# Designing a minibinder for an XRE family regulator

The target is an XRE family transcriptional regulator from Eubacterium, or possibly one domain of it. The binding site is largely helical, with hydrophobic side chains interspersed among charged ones.

Target sequence: MQELDHKAIGLRIRRQRTFLNMSRDQLARKIGITPTFLADIELGTKGFSLKSLNYFCNALKMSSDAILYGPREYMGTKYSAILELLERCPKDKGKYAEEILTLFLLSHDPVEEIPEA

Starting minibinder, 92 residues: DEDEDEDEDEDDVERIEITRDDLLDILIILAKLVIDVFDVLDHPGENAEEIIEDLKELIRNLIKSIRRQYDTESRIVRMSLRLLRRLLRVLN

Computed backbone of the complex, before any changes:
Amino acid sequence: MQELDHKAIGLRIRRQRTFLNMSRDQLARKIGITPTFLADIELGTKGFSLKSLNYFCNALKMSSDAILYGPREYMGTKYSAILELLERCPKDKGKYAEEILTLFLLSHDPVEEIPEA
Amino acid sequence: DEDEDEDEDEDDVERIEITRDDLLDILIILAKLVIDVFDVLDHPGENAEEIIEDLKELIRNLIKSIRRQYDTESRIVRMSLRLLRRLLRVLN
Repeated sequence: MQELDHKAIGLRIRRQRTFLNMSRDQLARKIGITPTFLADIELGTKGFSLKSLNYFCNALKMSSDAILYGPREYMGTKYSAILELLERCPKDKGKYAEEILTLFLLSHDPVEEIPEA
Repeated sequence: DEDEDEDEDEDDVERIEITRDDLLDILIILAKLVIDVFDVLDHPGENAEEIIEDLKELIRNLIKSIRRQYDTESRIVRMSLRLLRRLLRVLN
């Protein structure tokens, strides 16, 4: 088991929070911690509990792997999210699961169309 | 053509090129949102109204964030926004 990079973890939390347009105050309330403690977490100067990790996952819509280790193309993070969707999506709402799978395939298919910057 | 530069004129926010990691993050958020939206609609608890309003706010903020940060000409971005707007309609 590899040593965790607290600075990278904090940066990923901050990046996701700002992407979701959440203030530190808003996220801290969702986690049940102080904004000061959250600031320390985002700077990587403080760690946090497994319970807080679970709250981070829910509030930020991130997997624990994404928080702890970052986005990993070969990790099962993207597959676990799709599997959870297939298991929990109501039968009459399969269209939404299909759209997400289509988006996933489009992100991997350079033959169909490659957006160039 | 002048129309292709409209993203540069939109605001002062730093425009970042969408990366594969960003796309995967968006897909994970979308998957979790679909699950959460239909879970609250199919199994409403005492807090259903509060949960629905939280989801609406999150979806609206996410739509705004995506439009500010990524090129809306991208097929993936357009499809993501379409899905988010459909989830908003379902919650109304």

All structures and effects on binding here are computed, so they are plausible estimates rather than measurements. Each mutant is compared with the parent sequence, the best design so far. Target residues are labelled as such; all others belong to the binder.

## Helix 2 and the neighbouring helix 4

What does D42N do in helix 2?

Prediction: Stability is essentially unchanged, and the parent sequence stays. Aspartate and asparagine both only graze target P90, so the charge here seems to matter little.

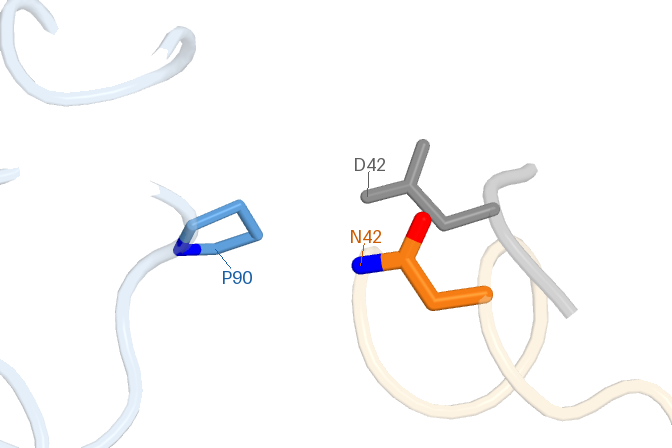
D42N beside target P90, with the old side chain gray, the new one orange and target residues blue. The close-ups each come from a single predicted structure, whose polar contacts are dashed; the text goes by what most predictions agree on, which may be fewer bonds.

What follows from R75M/R86D in helix 4?

Prediction: The complex is about as stable as before, and neither substitution is kept. Salt bridges from R75 to target E112 and from R86 to target E99 disappear. D86, however, hydrogen-bonds to target Y96 and removes a positive charge near target K95, which may compensate.

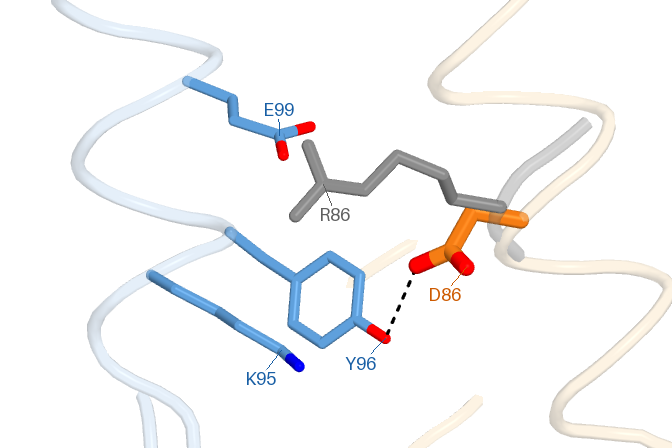
R86D with target K95, Y96 and E99.

How does I35F in helix 2 fare?

Prediction: It has no appreciable effect on stability and is not retained. I35 lies against target E84, L85 and R88, whereas phenylalanine keeps only the arginine, and F38 loses target P90. The larger ring apparently adds nothing useful.

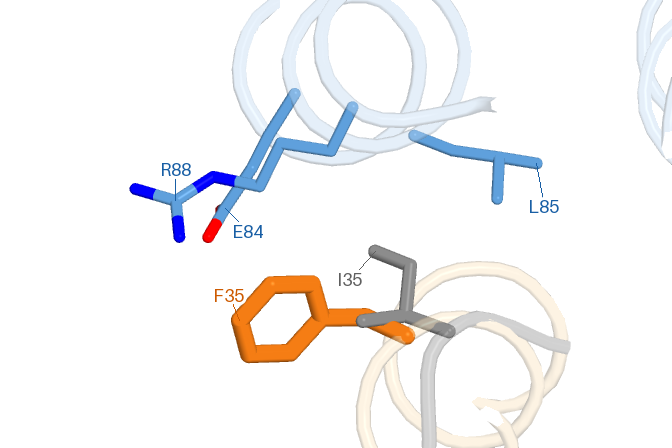
I35F with target E84, L85 and R88.

What happens with D42W/S80K, in helices 2 and 4?

Prediction: The pair is predicted to destabilize the complex and is dropped. D42 and S80 only brush target P90 and L103, respectively. The mutant cannot be placed reliably on the target, so contacts cannot tell whether bulk or charge is responsible.

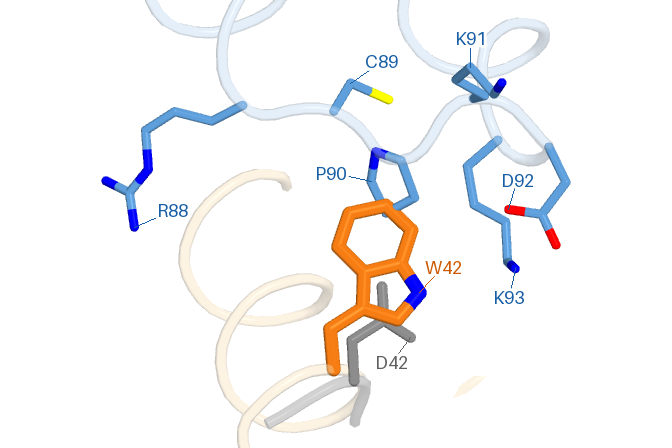
D42W, overlaid on the parent's pose, near target R88, P90, D92 and K93.

What is the effect of V34R in helix 2?

Prediction: Destabilization is expected, so valine stays. V34 nestles among target L85, Y96 and I100. The mutant's binding position is uncertain, but a long, charged side chain probably suits this hydrophobic patch poorly.

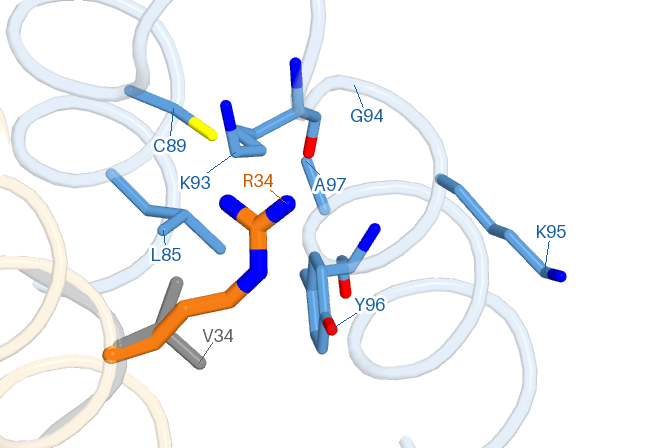
V34R, overlaid on the parent's pose, near target L85, C89 and Y96.

What does K32F do in helix 2?

Prediction: K32F is predicted to stabilize the complex and enters the parent sequence. Lysine rests on target K61 and M62 and forms a salt bridge with target E84, while phenylalanine only skims target K61 and E84. These contacts do not explain the gain, though removing a positive charge beside a target lysine may help.

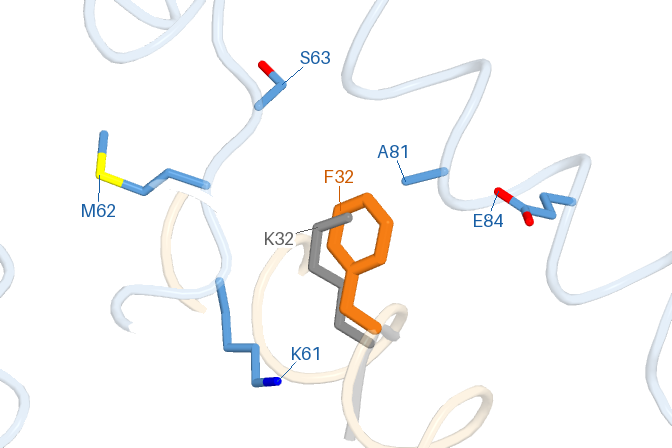
K32F with target K61, M62 and E84.

## Packing across helices 2, 3 and 4

How does L30M/I76V/R86K, spanning helices 2 and 4, fare?

Prediction: Together they are expected to stabilize the complex, and all are carried forward. V76 keeps isoleucine's contact with target L106 and adds target L103. K86 preserves the salt bridge to target E99 but leaves target Y96, and M30, like leucine, only grazes target I100 and L103. L83 also gains target E99, suggesting a closer fit of helix 4, though no single substitution can be credited.

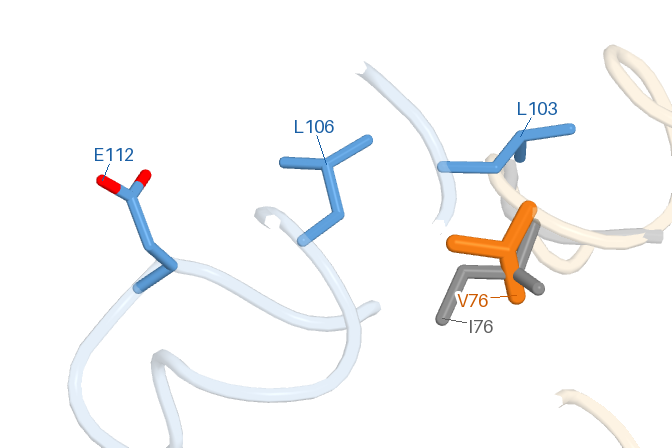
I76V with target L103, L106 and E112.

What follows from I35D/S65V/R75Y, in helices 2, 3 and 4?

Prediction: The modelled complex is strongly destabilized, and the mutant is discarded. In the parent, I35 contacts target L85, R88 and C89, S65 hydrogen-bonds to the backbone of target F19, and R75 brushes target L106 and E113. No dependable arrangement emerges for the mutant. Charge at position 35 and the missing hydroxyl at 65 are both plausible causes.

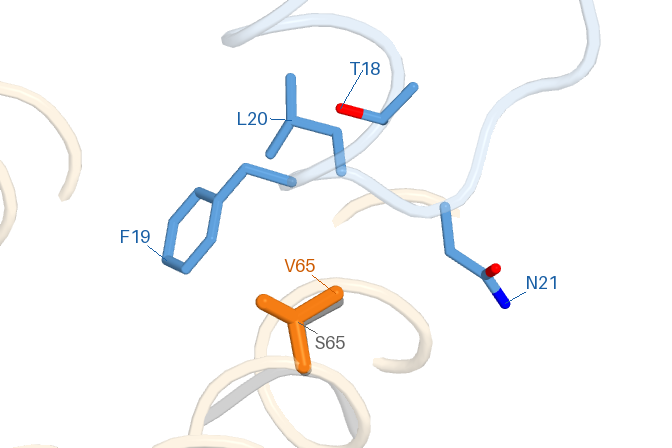
S65V, overlaid on the parent's pose, near target F19, L20 and N21.

What happens with L83F in helix 4?

Prediction: This substitution is predicted to stabilize the complex and is kept. Both side chains meet target Y96, E99 and I100, and M30 now settles against target I100. The aromatic ring probably fills the same space more completely.

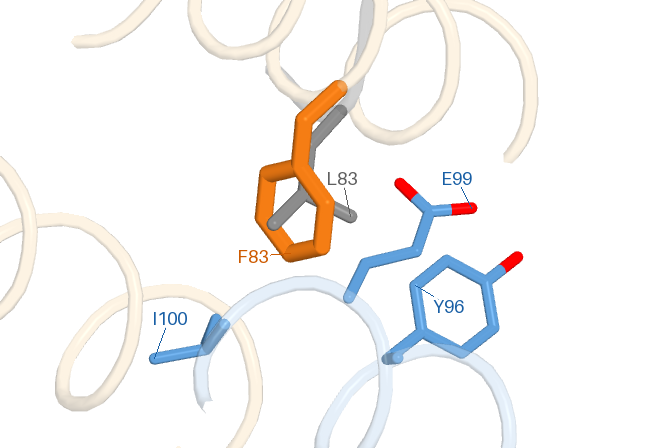
L83F with target Y96, E99 and I100.

What is the effect of D21S/L62V, in helices 2 and 3?

Prediction: A large stabilization is predicted, and this mutant becomes the parent sequence. S21 replaces aspartate's salt bridge to target K78 with a hydrogen bond, contacts target M75 and forms a backbone hydrogen bond with target E116. Nearby, T19 meets target P115 and A117, and the R20 backbone bonds to that of target P115. Position 62 gives up target F19 and only grazes target L20. Engaging the target's C-terminal tail may explain the gain, but the substitutions are not tested separately.

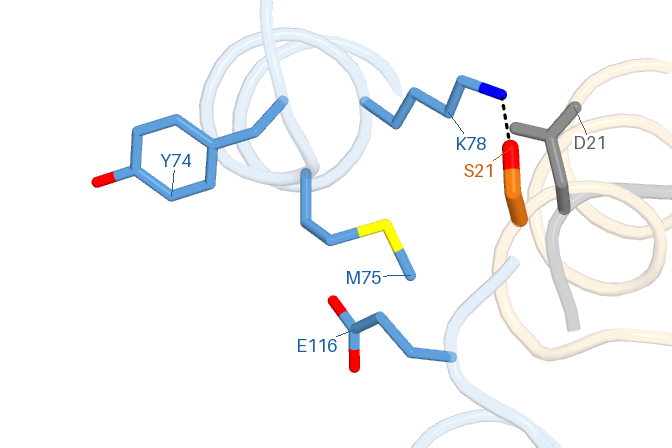
D21S with target M75, K78 and E116.

## The middle of helix 2 and its surroundings

What does F32N do in helix 2?

Prediction: It is expected to destabilize the complex greatly, so phenylalanine stays. In the current parent, F32 lies against target C57, K61, M62 and L85. Asparagine retains only target K61 and L85, and is probably too small and polar to cover the patch.

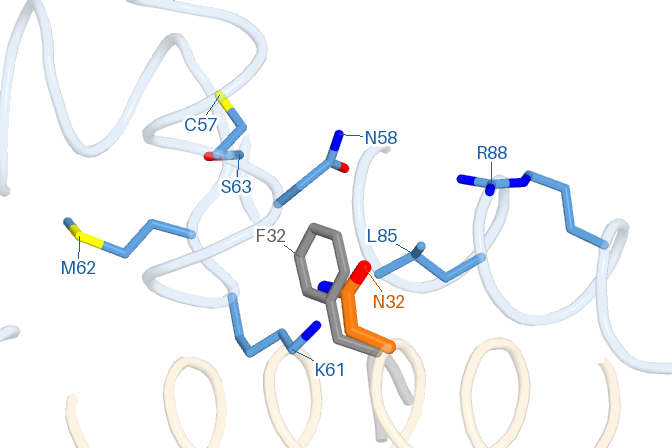
F32N with target C57, K61, M62 and L85.

How does V62Q in helix 3 fare?

Prediction: The computed complex is much less stable, and valine is retained. Valine hardly reaches target L20, whereas glutamine hydrogen-bonds to target N21. However, N61 loses its bond to the backbone of target L20, I29 loses target K61, and S21 loses target M75. The new bond seems to come at the expense of the wider fit.

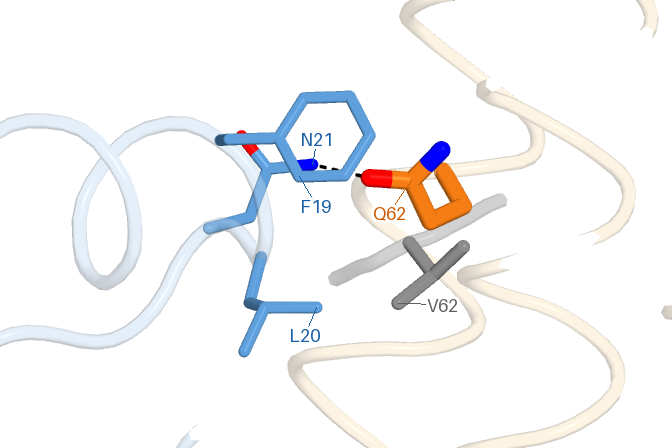
V62Q with target F19, L20 and N21.

What follows from R20N/I29W/F83W, in helices 2 and 4?

Prediction: Severe destabilization is predicted, and none is kept. In the parent, R20 contacts target M75, S107, H108 and E116, I29 meets target F19 and K61, and F83 meets target Y96, E99 and I100. The mutant has no trustworthy placement. Shortening the arginine could cost contacts, and either tryptophan could crowd the interface.

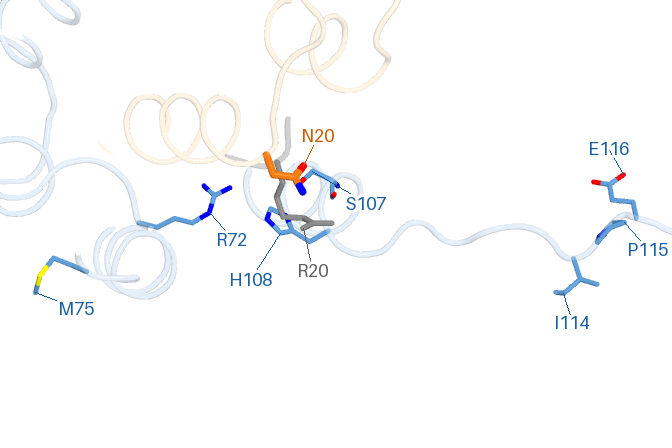
R20N with target M75, S107, H108, P115 and E116.

What happens with A31Y in helix 2?

Prediction: A31Y is predicted to destabilize the complex sharply and is rejected. Alanine sits against target L85. Tyrosine adds a hydrogen bond to that residue's backbone and reaches target C89, but S21 and L24 lose target M75, and L24 also loses target I82. The bulky ring may shift the start of helix 2 out of place.

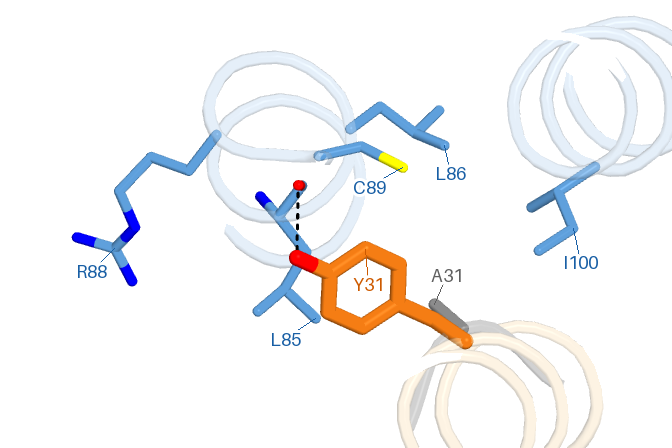
A31Y with target L85, C89 and I100.

## The target-facing sides of helices 4 and 2

What is the effect of M79R in helix 4?

Prediction: A large loss of stability is expected, so methionine stays. Both side chains contact target L103 and L106, and arginine adds a salt bridge to target E99. Yet T19 and R20 lose contacts with the target's tail, suggesting that fitting a charge beside these leucines disturbs the interface farther away.

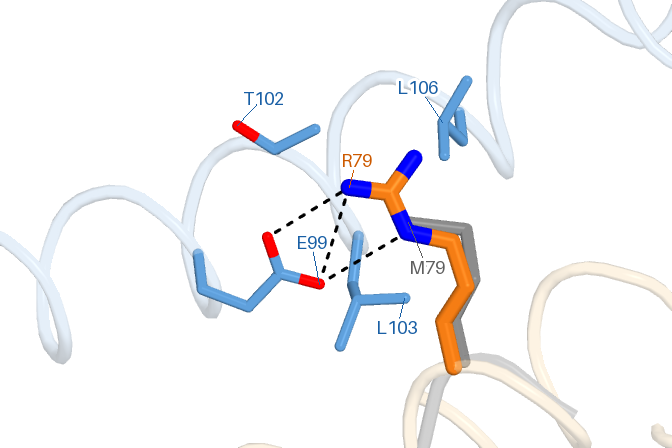
M79R with target E99, L103 and L106.

What does S21D/F32M/V90P do, in helices 2 and 4?

Prediction: The combination is predicted to destabilize the complex and is set aside. D21 regains the salt bridge to target K78 but lacks serine's backbone bond to target E116, and T19 and R20 lose tail contacts too. M32 misses target C57 and M62, while P90, like valine, only brushes target Y96. Either set of losses could contribute.

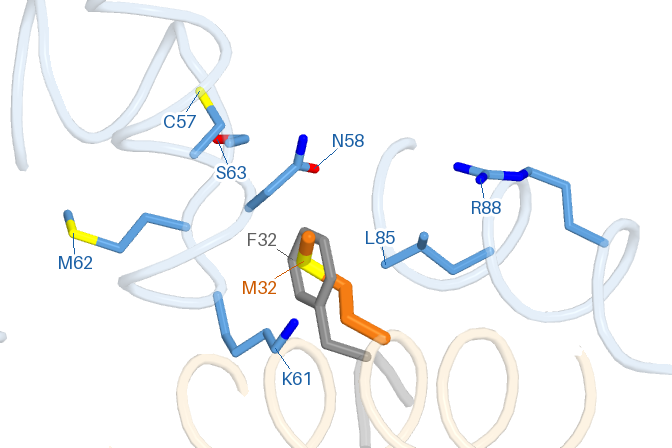
F32M, from S21D/F32M/V90P, with target C57, K61, M62 and L85.

How does M30R/V76L/F83L, in helices 2 and 4, fare?

Prediction: The modelled complex is heavily destabilized, and the parent sequence stands. R30 trades packing on target I100 for a salt bridge to target E99. Position 76 moves from target L103 and I114 to target L106 and S107, and position 83 loses target Y96 and I100 while gaining target L103. Poorer hydrophobic coverage is a likely cause, consistent with the earlier L83F result.

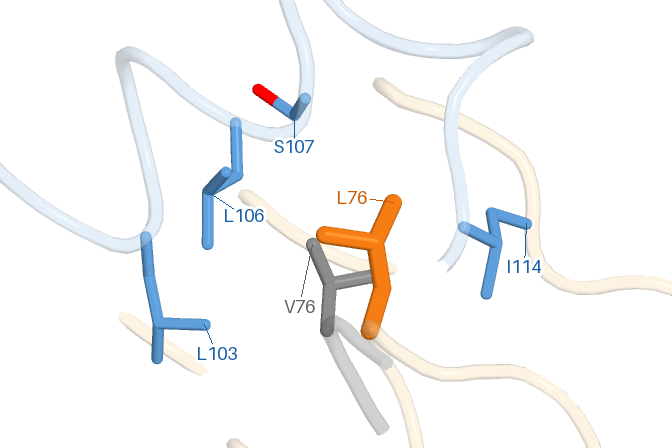
V76L with target L103, L106, S107 and I114.

What follows from I29F in helix 2?

Prediction: It is expected to destabilize the complex substantially and is not adopted. Both residues touch target K61, but the ring contacts target L20 in place of target F19, and S21 loses target M75. Isoleucine's compact, branched shape seems to fit better.

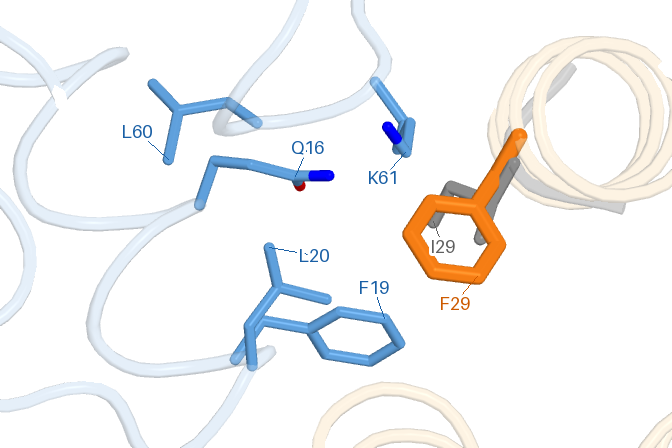
I29F with target F19, L20 and K61.

What happens with F32M alone in helix 2?

Prediction: Strong destabilization is predicted, and F32 remains. Methionine keeps target K61 and L85 but, like asparagine, loses target C57 and M62. Tail contacts from T19 and R20 also vanish, and a new salt bridge from D54 to target K30 apparently cannot compensate. The ring's shape seems to matter beyond its hydrophobicity. The contacts do not settle why S21D/F32M/V90P suffers less.

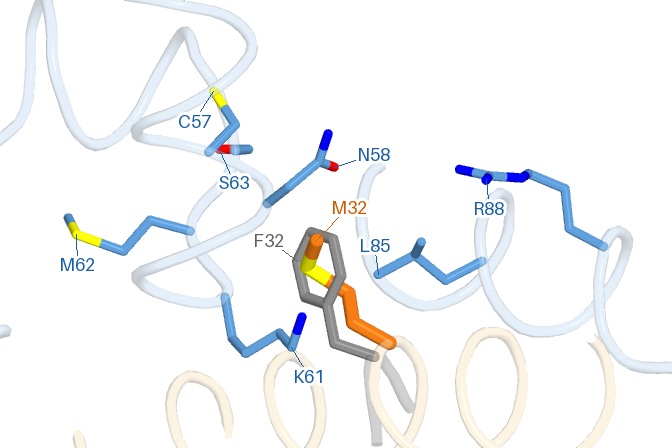
F32M with target C57, K61, M62 and L85.

## The whole interface

The best design carries D21S/L30M/K32F/L62V/I76V/L83F/R86K. It is predicted to form a far more stable complex than the starting design, with a confidently modelled interface.

Final sequence: DEDEDEDEDEDDVERIEITRSDLLDILIIMAFLVIDVFDVLDHPGENAEEIIEDLKELIRNVIKSIRRQYDTESRVVRMSLRFLRKLLRVLN

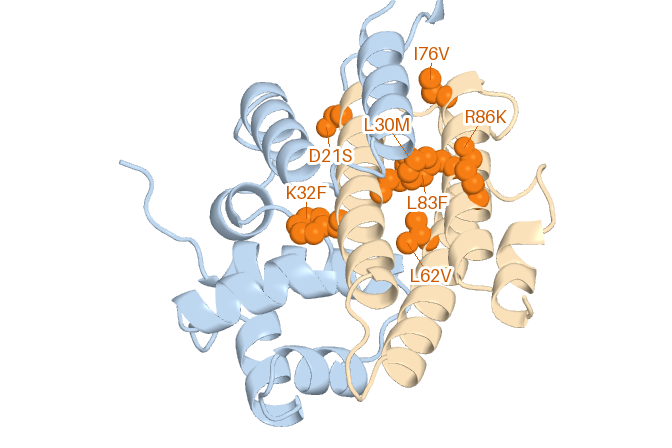
The final complex, with the target pale blue, the binder pale orange and side chains that differ from the start as orange spheres.

The predictions favor a hydrophobic face on helix 2, with L24, L27 and I28 on the target's central surface, isoleucine at 29, a small residue at 31 and valine at 34. Phenylalanine is favored at 32, against target C57, K61, M62 and L85, and at 83, against target Y96 and I100, each supported by single substitutions. Nonpolar V76 and M79 cover target L103 and its neighbours.

Around this core, the favored design uses T19, R20 and S21 to hold the target's tail, while N61 and S65 hydrogen-bond to the backbone of target L20 and F19, with a compact valine at 62. Support here is less direct, since most of the substitutions in these regions come in groups. Positions 42, 75 and 86 appear to tolerate some changes of charge.

The predictions disfavor arginine at 34 or 79, aromatic bulk at 29 or 31, glutamine at 62 and loss of the ring at 32. On this target, a new salt bridge or hydrogen bond is generally not expected to repay the loss of hydrophobic packing or of contact with the tail.